# Editing a nanobody against a YCII-related domain protein

A leucine on one of the target's helices lies at the heart of this site, among neighbours that include glutamines and glutamates. The target is a YCII-related domain-containing protein from Bacillales, and the binder is a 122-residue nanobody. All structures and binding effects here are computed, with nothing measured in a lab.

Target sequence: MNYIVALMKTVDKAKDNEILEEHIEYLNRQIEKGNILAKGPFTDHSGGFIIFGVKTMEEAQQIAGQDPAALNKTREFTFKEWKCSIEIDTKGIMHD

Starting nanobody: QVQLQESGGGLVQPGGSLRLSCAASGFTFDIFAMSWVRQAPGEGREWVSAISGSSIYAYYADSVKGRFTIARDNVKNTLYLLMDSLKSDDTAVYYCARPFLLKSPDNIYDIWGQGTQVTVSS

Predicted starting complex, target first:
């Protein structure tokens, strides 16, 4: 399956910490809408990773552009189209 | 034609107020974040404020926090900056700009307005 993904690199840690709650709230809202399938920080605290549920690079970029981290320029976003070896199912059961 | 055009600048005394407008055309305004950026004489560009497409999130540089308010009207495709308690340090050309994350690593904005001059002088 082809997915749009983004690598986030934290480039202003102090400002990023100030808006971290809003960043997390935004991403969780996008998960609730199905625009994001999965997200999470890297364990070395360098940034994070997003797997998008939308089908186009433009849609993914528009979603990321509304993120408090993008608005405050605390993270750099790198986008890729990723050929995943499986179909990602975020409900924990097979899709109907 | 994709276009941003600022207006509302001018000469104002310290402590005064101005409202800047930025008219957007040629793109779907409400799905893009928008920013204000300023440039004082002899200085680099300084980010001032940004607002999400839906207006849920708005952020300000520390130098203007509490004095400036960013807003947008998605029906009129217009971005605003309400500036209160103006200081001489606010003297600059003010630009509206559209962020787009796939622009070059050193420039995240793909569209800029022409700018409007704000001068704060006694």
């Amino acid at each position: 399956m082809n997915y749009i993904v983004a690598l986030m690199k934290t480039v202003d840690k102090a400002k990023d910490n100030e808006i971290l709650e809003e960043h997390i709230e935004y991403l969780n809202r996008q998960i609730e809408k199905g625009n994001i399938l999965a997200k999470g920080p890297f364990t070395d605290h360098s940034g994070g990773f997003i797997i998008f549920g939308v089908k186009t690079m433009e849609e993914a970029q528009q979603i990321a552009g509304q993120d408090p981290a993008a608005l405050n320029k605390t993270r750099e976003f790198t986008f890729k189209e990723w050929k995943c070896s499986i179909e990602i199912d975020t409900k924990g059961i097979m899709h109907d | 034609q994709v276009q941003l055009q600022e207006s509302g600048g001018g000469l104002v005394q310290p402590g005064g107020s101005l409202r800047l407008s930025c008219a957007a055309s040629g793109f779907t305004f409400d799905i893009f974040a928008m920013s204000w950026v300023r440039q004082a004489p002899g200085e680099g560009r300084e980010w001032v404020s940004a607002i999400s497409g839906s207006s849920i999130y708005a952020y300000y540089a520390d130098s203007v926090k509490g004095r400036f308010t960013i807003a947008r009207d998605n029906v009129k495709n217009t971005l605003y900056l309400l500036m209160d308690s103006l200081k001489s340090d606010d003297t600059a050309v003010y630009y509206c700009a559209r962020p787009f994350l796939l622009k070059s690593p050193d420039n995240i904005y793909d569209i800029w307005g022409q700018g409007t001059q704000v001068t704060v002088s006694s």

Numbering runs sequentially along each chain, without an antibody scheme. Edits are always in the binder, and each variant is compared with the parent, meaning the best design so far. Edits carry forward only when their variant becomes the parent.

## Y57→R

Y57, in CDR2, rests against target E22, Y26 and P68. With Y57→R, predicted binding deteriorates sharply versus the parent. The variant has no reliable placement on the target, possibly because a flexible, charged chain cannot replace the ring's flat packing surface.

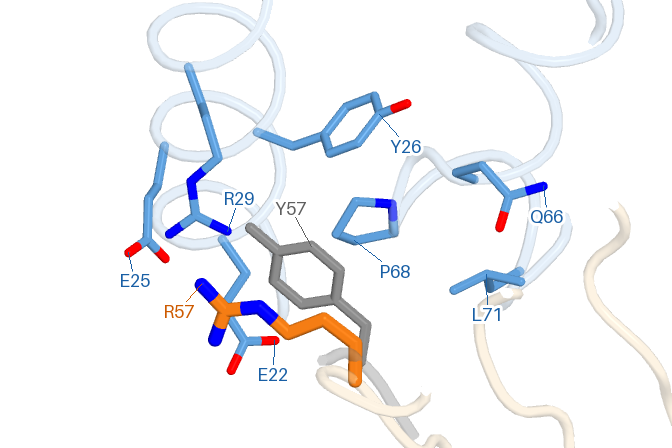
Y57→R laid onto the parent's pose, with the old side chain gray, the new one orange, and target E22, E25, Y26, R29, Q66, P68 and L71 blue. Throughout, dashed lines are the polar contacts of just the one model drawn; the text counts only contacts that most of the models share.

## I51→T/F100→L

I51 in CDR2 only grazes target L71, while F100 in CDR3 leans on target Q61. What this variant does to predicted binding is reduce it greatly. No dependable pose emerges, so contacts cannot say which edit is responsible.

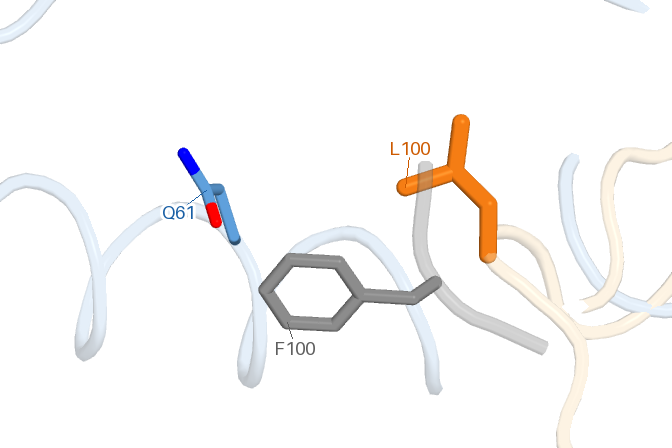
F100→L overlaid on the parent's pose, beside target Q61.

## A33→N/G53→W

A33 in CDR1 lightly brushes target G65, Q66 and L71, and the backbone of G53 in CDR2 hydrogen-bonds to target Q66. Introducing A33→N/G53→W lowers expected affinity steeply. The binding geometry becomes uncertain. Both edits add bulk close to the target, so crowding is plausible.

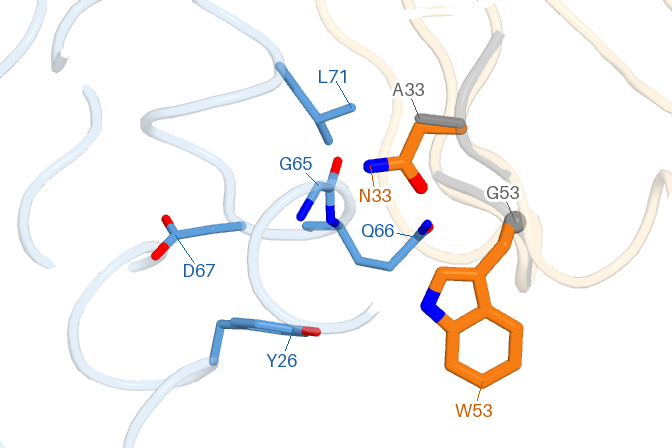
A33→N/G53→W overlaid on the parent's pose, with target Y26, G65, Q66, D67 and L71.

## P99→I

P99 in CDR3 makes no lasting contact with the target. With P99→I, modelled binding improves greatly, and this variant becomes the parent.

I99 settles against target G65 and L71. Binder A33 now also packs against L71, F100 reaches target Q62, and L101 gains a backbone hydrogen bond to target Q61. In exchange, binder W47 and L102 lose their packing with target K73 and Q61, respectively. Isoleucine probably covers hydrophobic surface that proline leaves open, and removing proline's backbone constraint may help the loop settle.

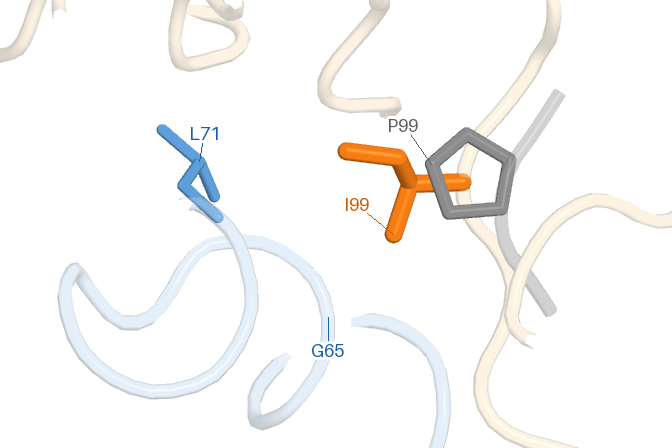
P99→I with target G65 and L71.

## Y57→L

In this parent, Y57 keeps its packing and also hydrogen-bonds to target E25 and the backbone of target Y26. The effect of Y57→L on predicted binding is a large reduction. No convincing pose results. Leucine has neither ring nor hydroxyl, which suggests that hydrophobicity alone is insufficient here.

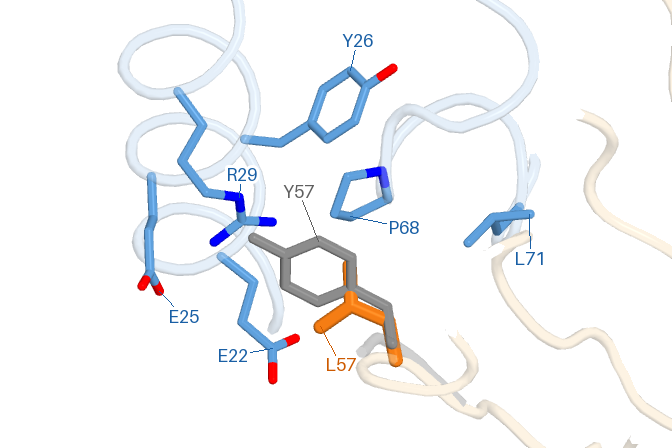
Y57→L with target E22, E25, Y26, R29, P68 and L71.

## P105→W

P105 in CDR3 sits against target E76. Introducing P105→W keeps computed affinity about the same, so the parent stays. Tryptophan touches target R75 as well as E76, but lying against these charged, probably exposed side chains seems to add little.

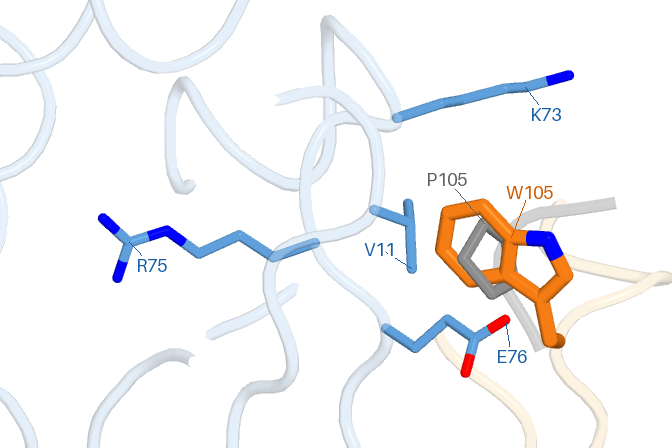
P105→W with target V11, K73, R75 and E76.

## Y57→D

Aspartate replaces the tyrosine that spans target E22, E25, Y26 and P68. With Y57→D, predicted binding falls far below the parent's. D57 forms a salt bridge with target R29, which apparently cannot repay the lost packing and hydrogen bonds. The nearby target glutamates may also repel it.

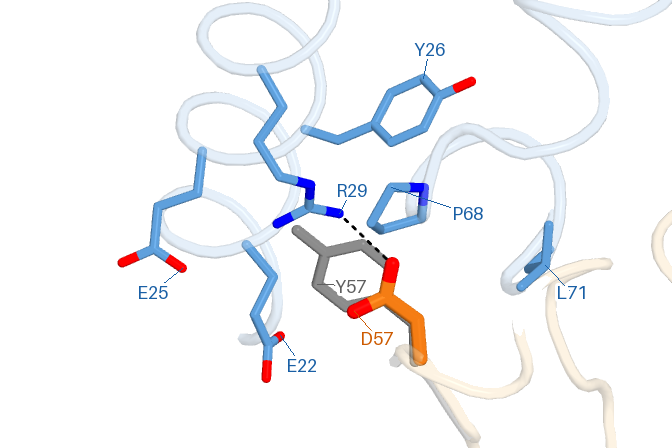
Y57→D with target E22, E25, Y26, R29, P68 and L71.

## G53→H

G53 meets target Q66 through a backbone hydrogen bond. What G53→H does to modelled binding is reduce it. Histidine keeps that bond and adds packing against Q66, but binder A33 loses its packing with target Q66 and L71, and I99 comes off L71 too. The added side chain may prop the neighbouring loops away from the target.

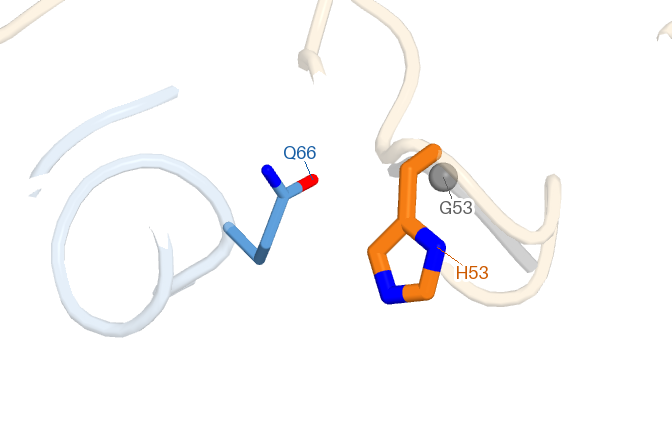
G53→H with target Q66.

## A33→G/F100→G

A33 nestles against target Q66 and L71, and F100 covers target E58, Q61 and Q62. Introducing both glycines lowers predicted affinity drastically. G33 only skims its partners, and G100 holds no stable contact. Binder L101 also loses its hydrogen bond to target Q61 and its packing with target A70 and F77. Lost surface and a looser CDR3 are likely causes, though the two edits cannot be separated.

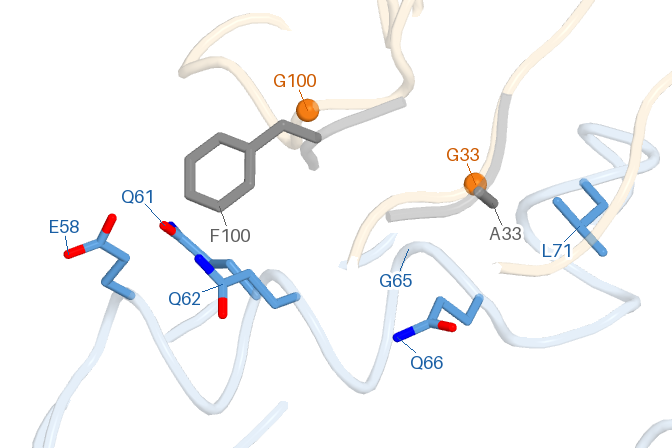
A33→G/F100→G with target E58, Q61, Q62, G65, Q66 and L71.

## S54→D/P105→E

S54 in CDR2 scarcely reaches target Q66, and P105 lies against target E76. With S54→D/P105→E, computed binding improves, and both edits enter the parent.

D54 forms a salt bridge with target R29, and binder Y57 gains a hydrogen bond to the same arginine. E105 has no persistent partner. The contacts point toward charge pairing at position 54, but neither edit is tested alone.

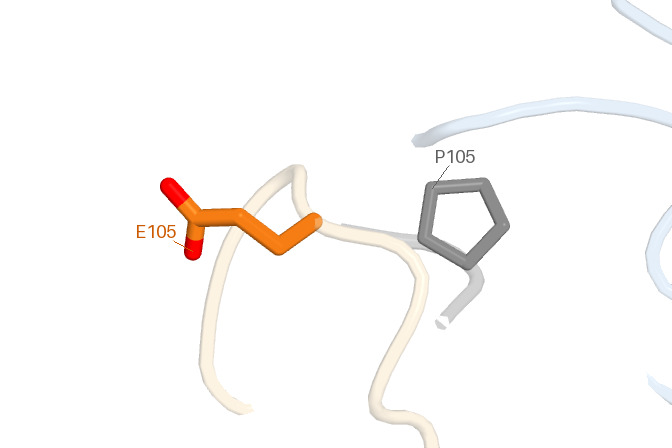
P105→E with the old binder laid onto the new pose and no target residue near enough to draw.

## Y57→H/S104→G

Y57 now packs against target E22, Y26, R29 and P68 and hydrogen-bonds to E25 and R29, while S104 in CDR3 has no regular contact. The pair's effect on predicted binding is a steep reduction. H57 retains only target E22 and P68, and G104 gains no partner. The smaller ring is the likelier cause, although glycine could also loosen CDR3.

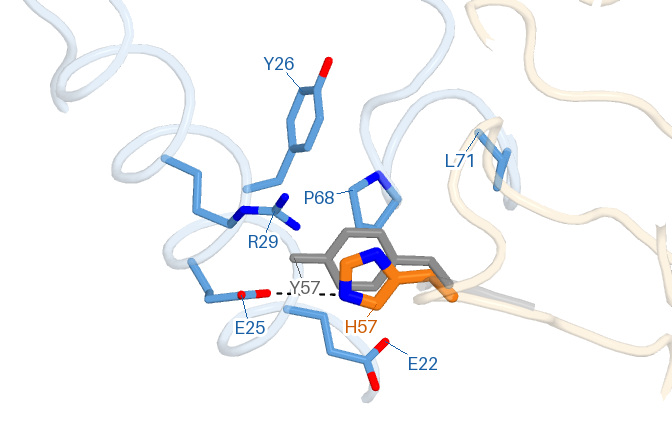
Y57→H with target E22, E25, Y26, R29, P68 and L71.

## S52→F

S52 in CDR2 makes glancing contact with target Q66 and L71. Introducing S52→F lowers expected affinity sharply. Phenylalanine presses against both, but the nanobody shifts. Binder A33 and A50 lose their packing with target L71, and Y57 leaves target E22, while new contacts form at target E59 and Q62. The ring probably needs more room than the parent's pose allows.

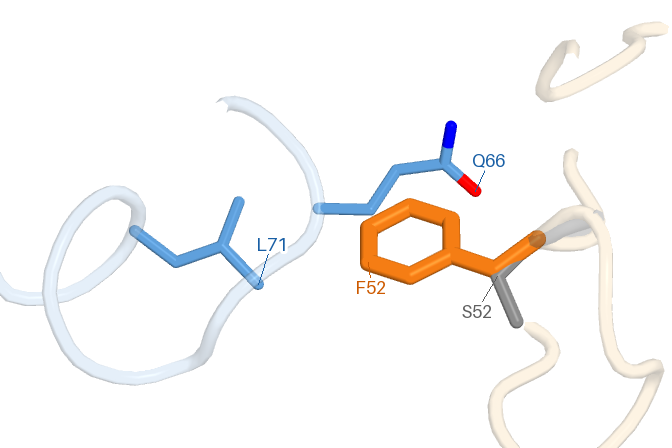
S52→F with target Q66 and L71, the old binder laid onto the new pose.

## A50→Y/Y57→N

A50 in CDR2 abuts target L71, and Y57 engages target E22, E25, Y26, R29 and P68. With A50→Y/Y57→N, modelled binding deteriorates severely. Y50 merely brushes target Q66, and N57 has no steady partner. The pose moves, bringing CDR1 onto target E58, E59 and I63, while binder Y59 loses its packing with target I19 and its hydrogen bond to E22. Crowding at 50 and lost anchoring at 57 could both contribute.

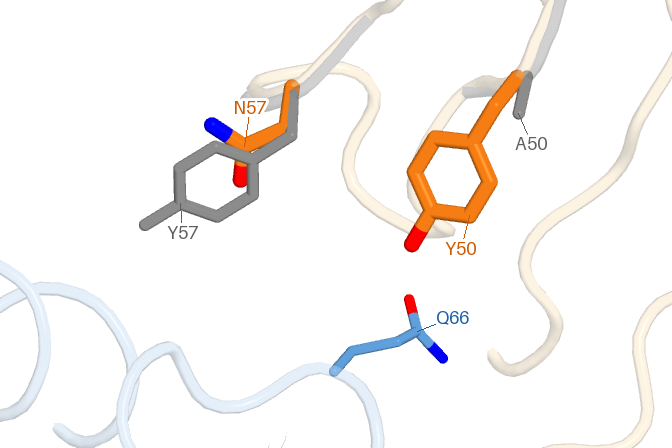
A50→Y/Y57→N with target Q66, the old binder laid onto the new pose.

## A33→W/Y57→W

A33 fits against target Q66 and L71, while Y57 occupies the patch around target Y26 and P68. What the two tryptophans do to predicted binding is cut it heavily. There is no trustworthy pose to inspect, and either large ring might be a poor fit.

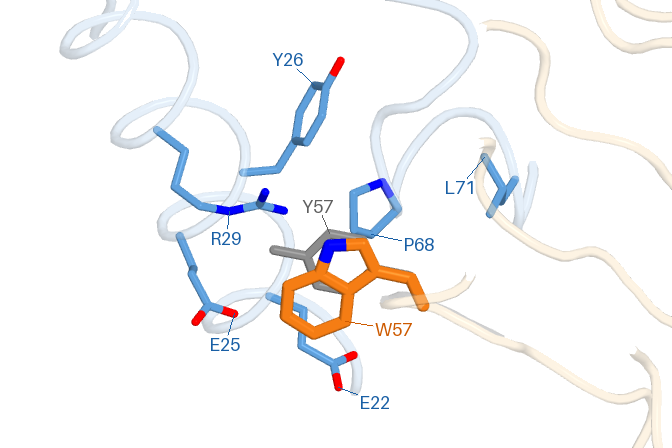
Y57→W overlaid on the parent's pose, with target E22, E25, Y26, R29, P68 and L71.

## Y57→H

This time histidine is the only edit, replacing the tyrosine that hydrogen-bonds to target E25 and R29. Introducing Y57→H lowers computed affinity greatly. H57 again touches just target E22 and P68, so this edit causes a large loss without S104→G. Histidine likely lacks the reach of tyrosine's ring and hydroxyl.

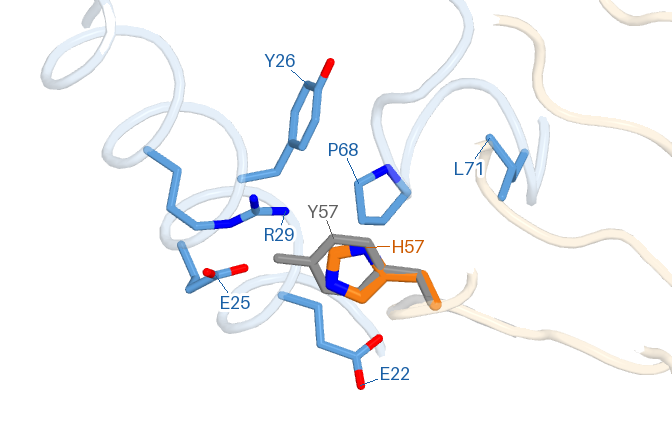
Y57→H with target E22, E25, Y26, R29, P68 and L71.

## L101→F/L102→G

In CDR3, L101 sits among target A64, G65, A70, F77 and F79, with a backbone hydrogen bond to target Q61. L102 hardly contacts Q61. With L101→F/L102→G, predicted binding improves over the parent, and both edits are kept.

F101 retains all of leucine's packing partners and meets Q61 through packing in place of the hydrogen bond. G102 still only grazes Q61. Binder E105 now lies against target T78 and hydrogen-bonds to the backbone of target F79, while Y57 trades its hydrogen bond with target R29 for one with the Y26 backbone. Phenylalanine may fill the hydrophobic pocket better, and glycine may let the loop adjust, but their separate shares are unknown.

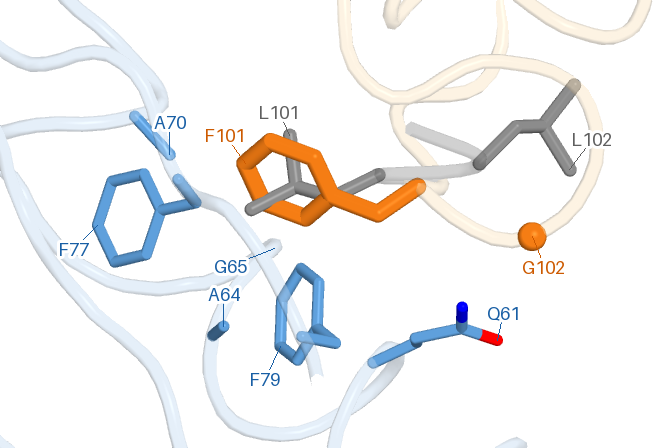
L101→F/L102→G with target Q61, A64, G65, A70, F77 and F79.

## S54→D/P99→I/L101→F/L102→G/P105→E

Together these edits make the best design of the series. It has a confidently modelled interface and is predicted to bind far better than the starting nanobody.

Final sequence: QVQLQESGGGLVQPGGSLRLSCAASGFTFDIFAMSWVRQAPGEGREWVSAISGDSIYAYYADSVKGRFTIARDNVKNTLYLLMDSLKSDDTAVYYCARIFFGKSEDNIYDIWGQGTQVTVSS

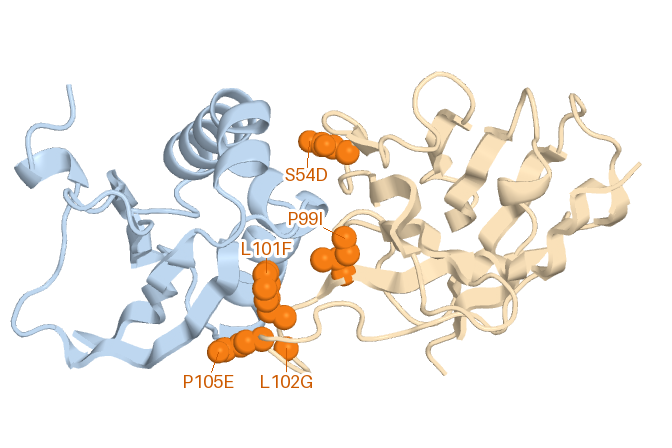
The whole final complex, with the target pale blue, the binder pale orange, and side chains that differ from the start as orange spheres.

## What this target wants from a binder

The predictions favor tyrosine at binder position 57, where it combines ring packing with hydrogen bonding around target E22, E25, Y26 and P68. Every variant that replaces it fares far worse. Nearby, binder Y59, which is never edited, spans target I19, E22, P68, L71 and N72.

In CDR3, they favor hydrophobic isoleucine at 99 against target G65 and L71, the only gain traced to a single edit. Paired edits give more tentative support to keeping F100, placing a large hydrophobic residue at 101 near target F77 and F79 with glycine at 102, and offering target R29 an acid from position 54. Position 105 appears tolerant.

They also favor small residues at binder positions 33, 50, 52 and 53, around target Q66 and L71. Bulk is best avoided there, with the clearest evidence at 52 and 53, where larger side chains gain contacts of their own while their neighbours lose theirs.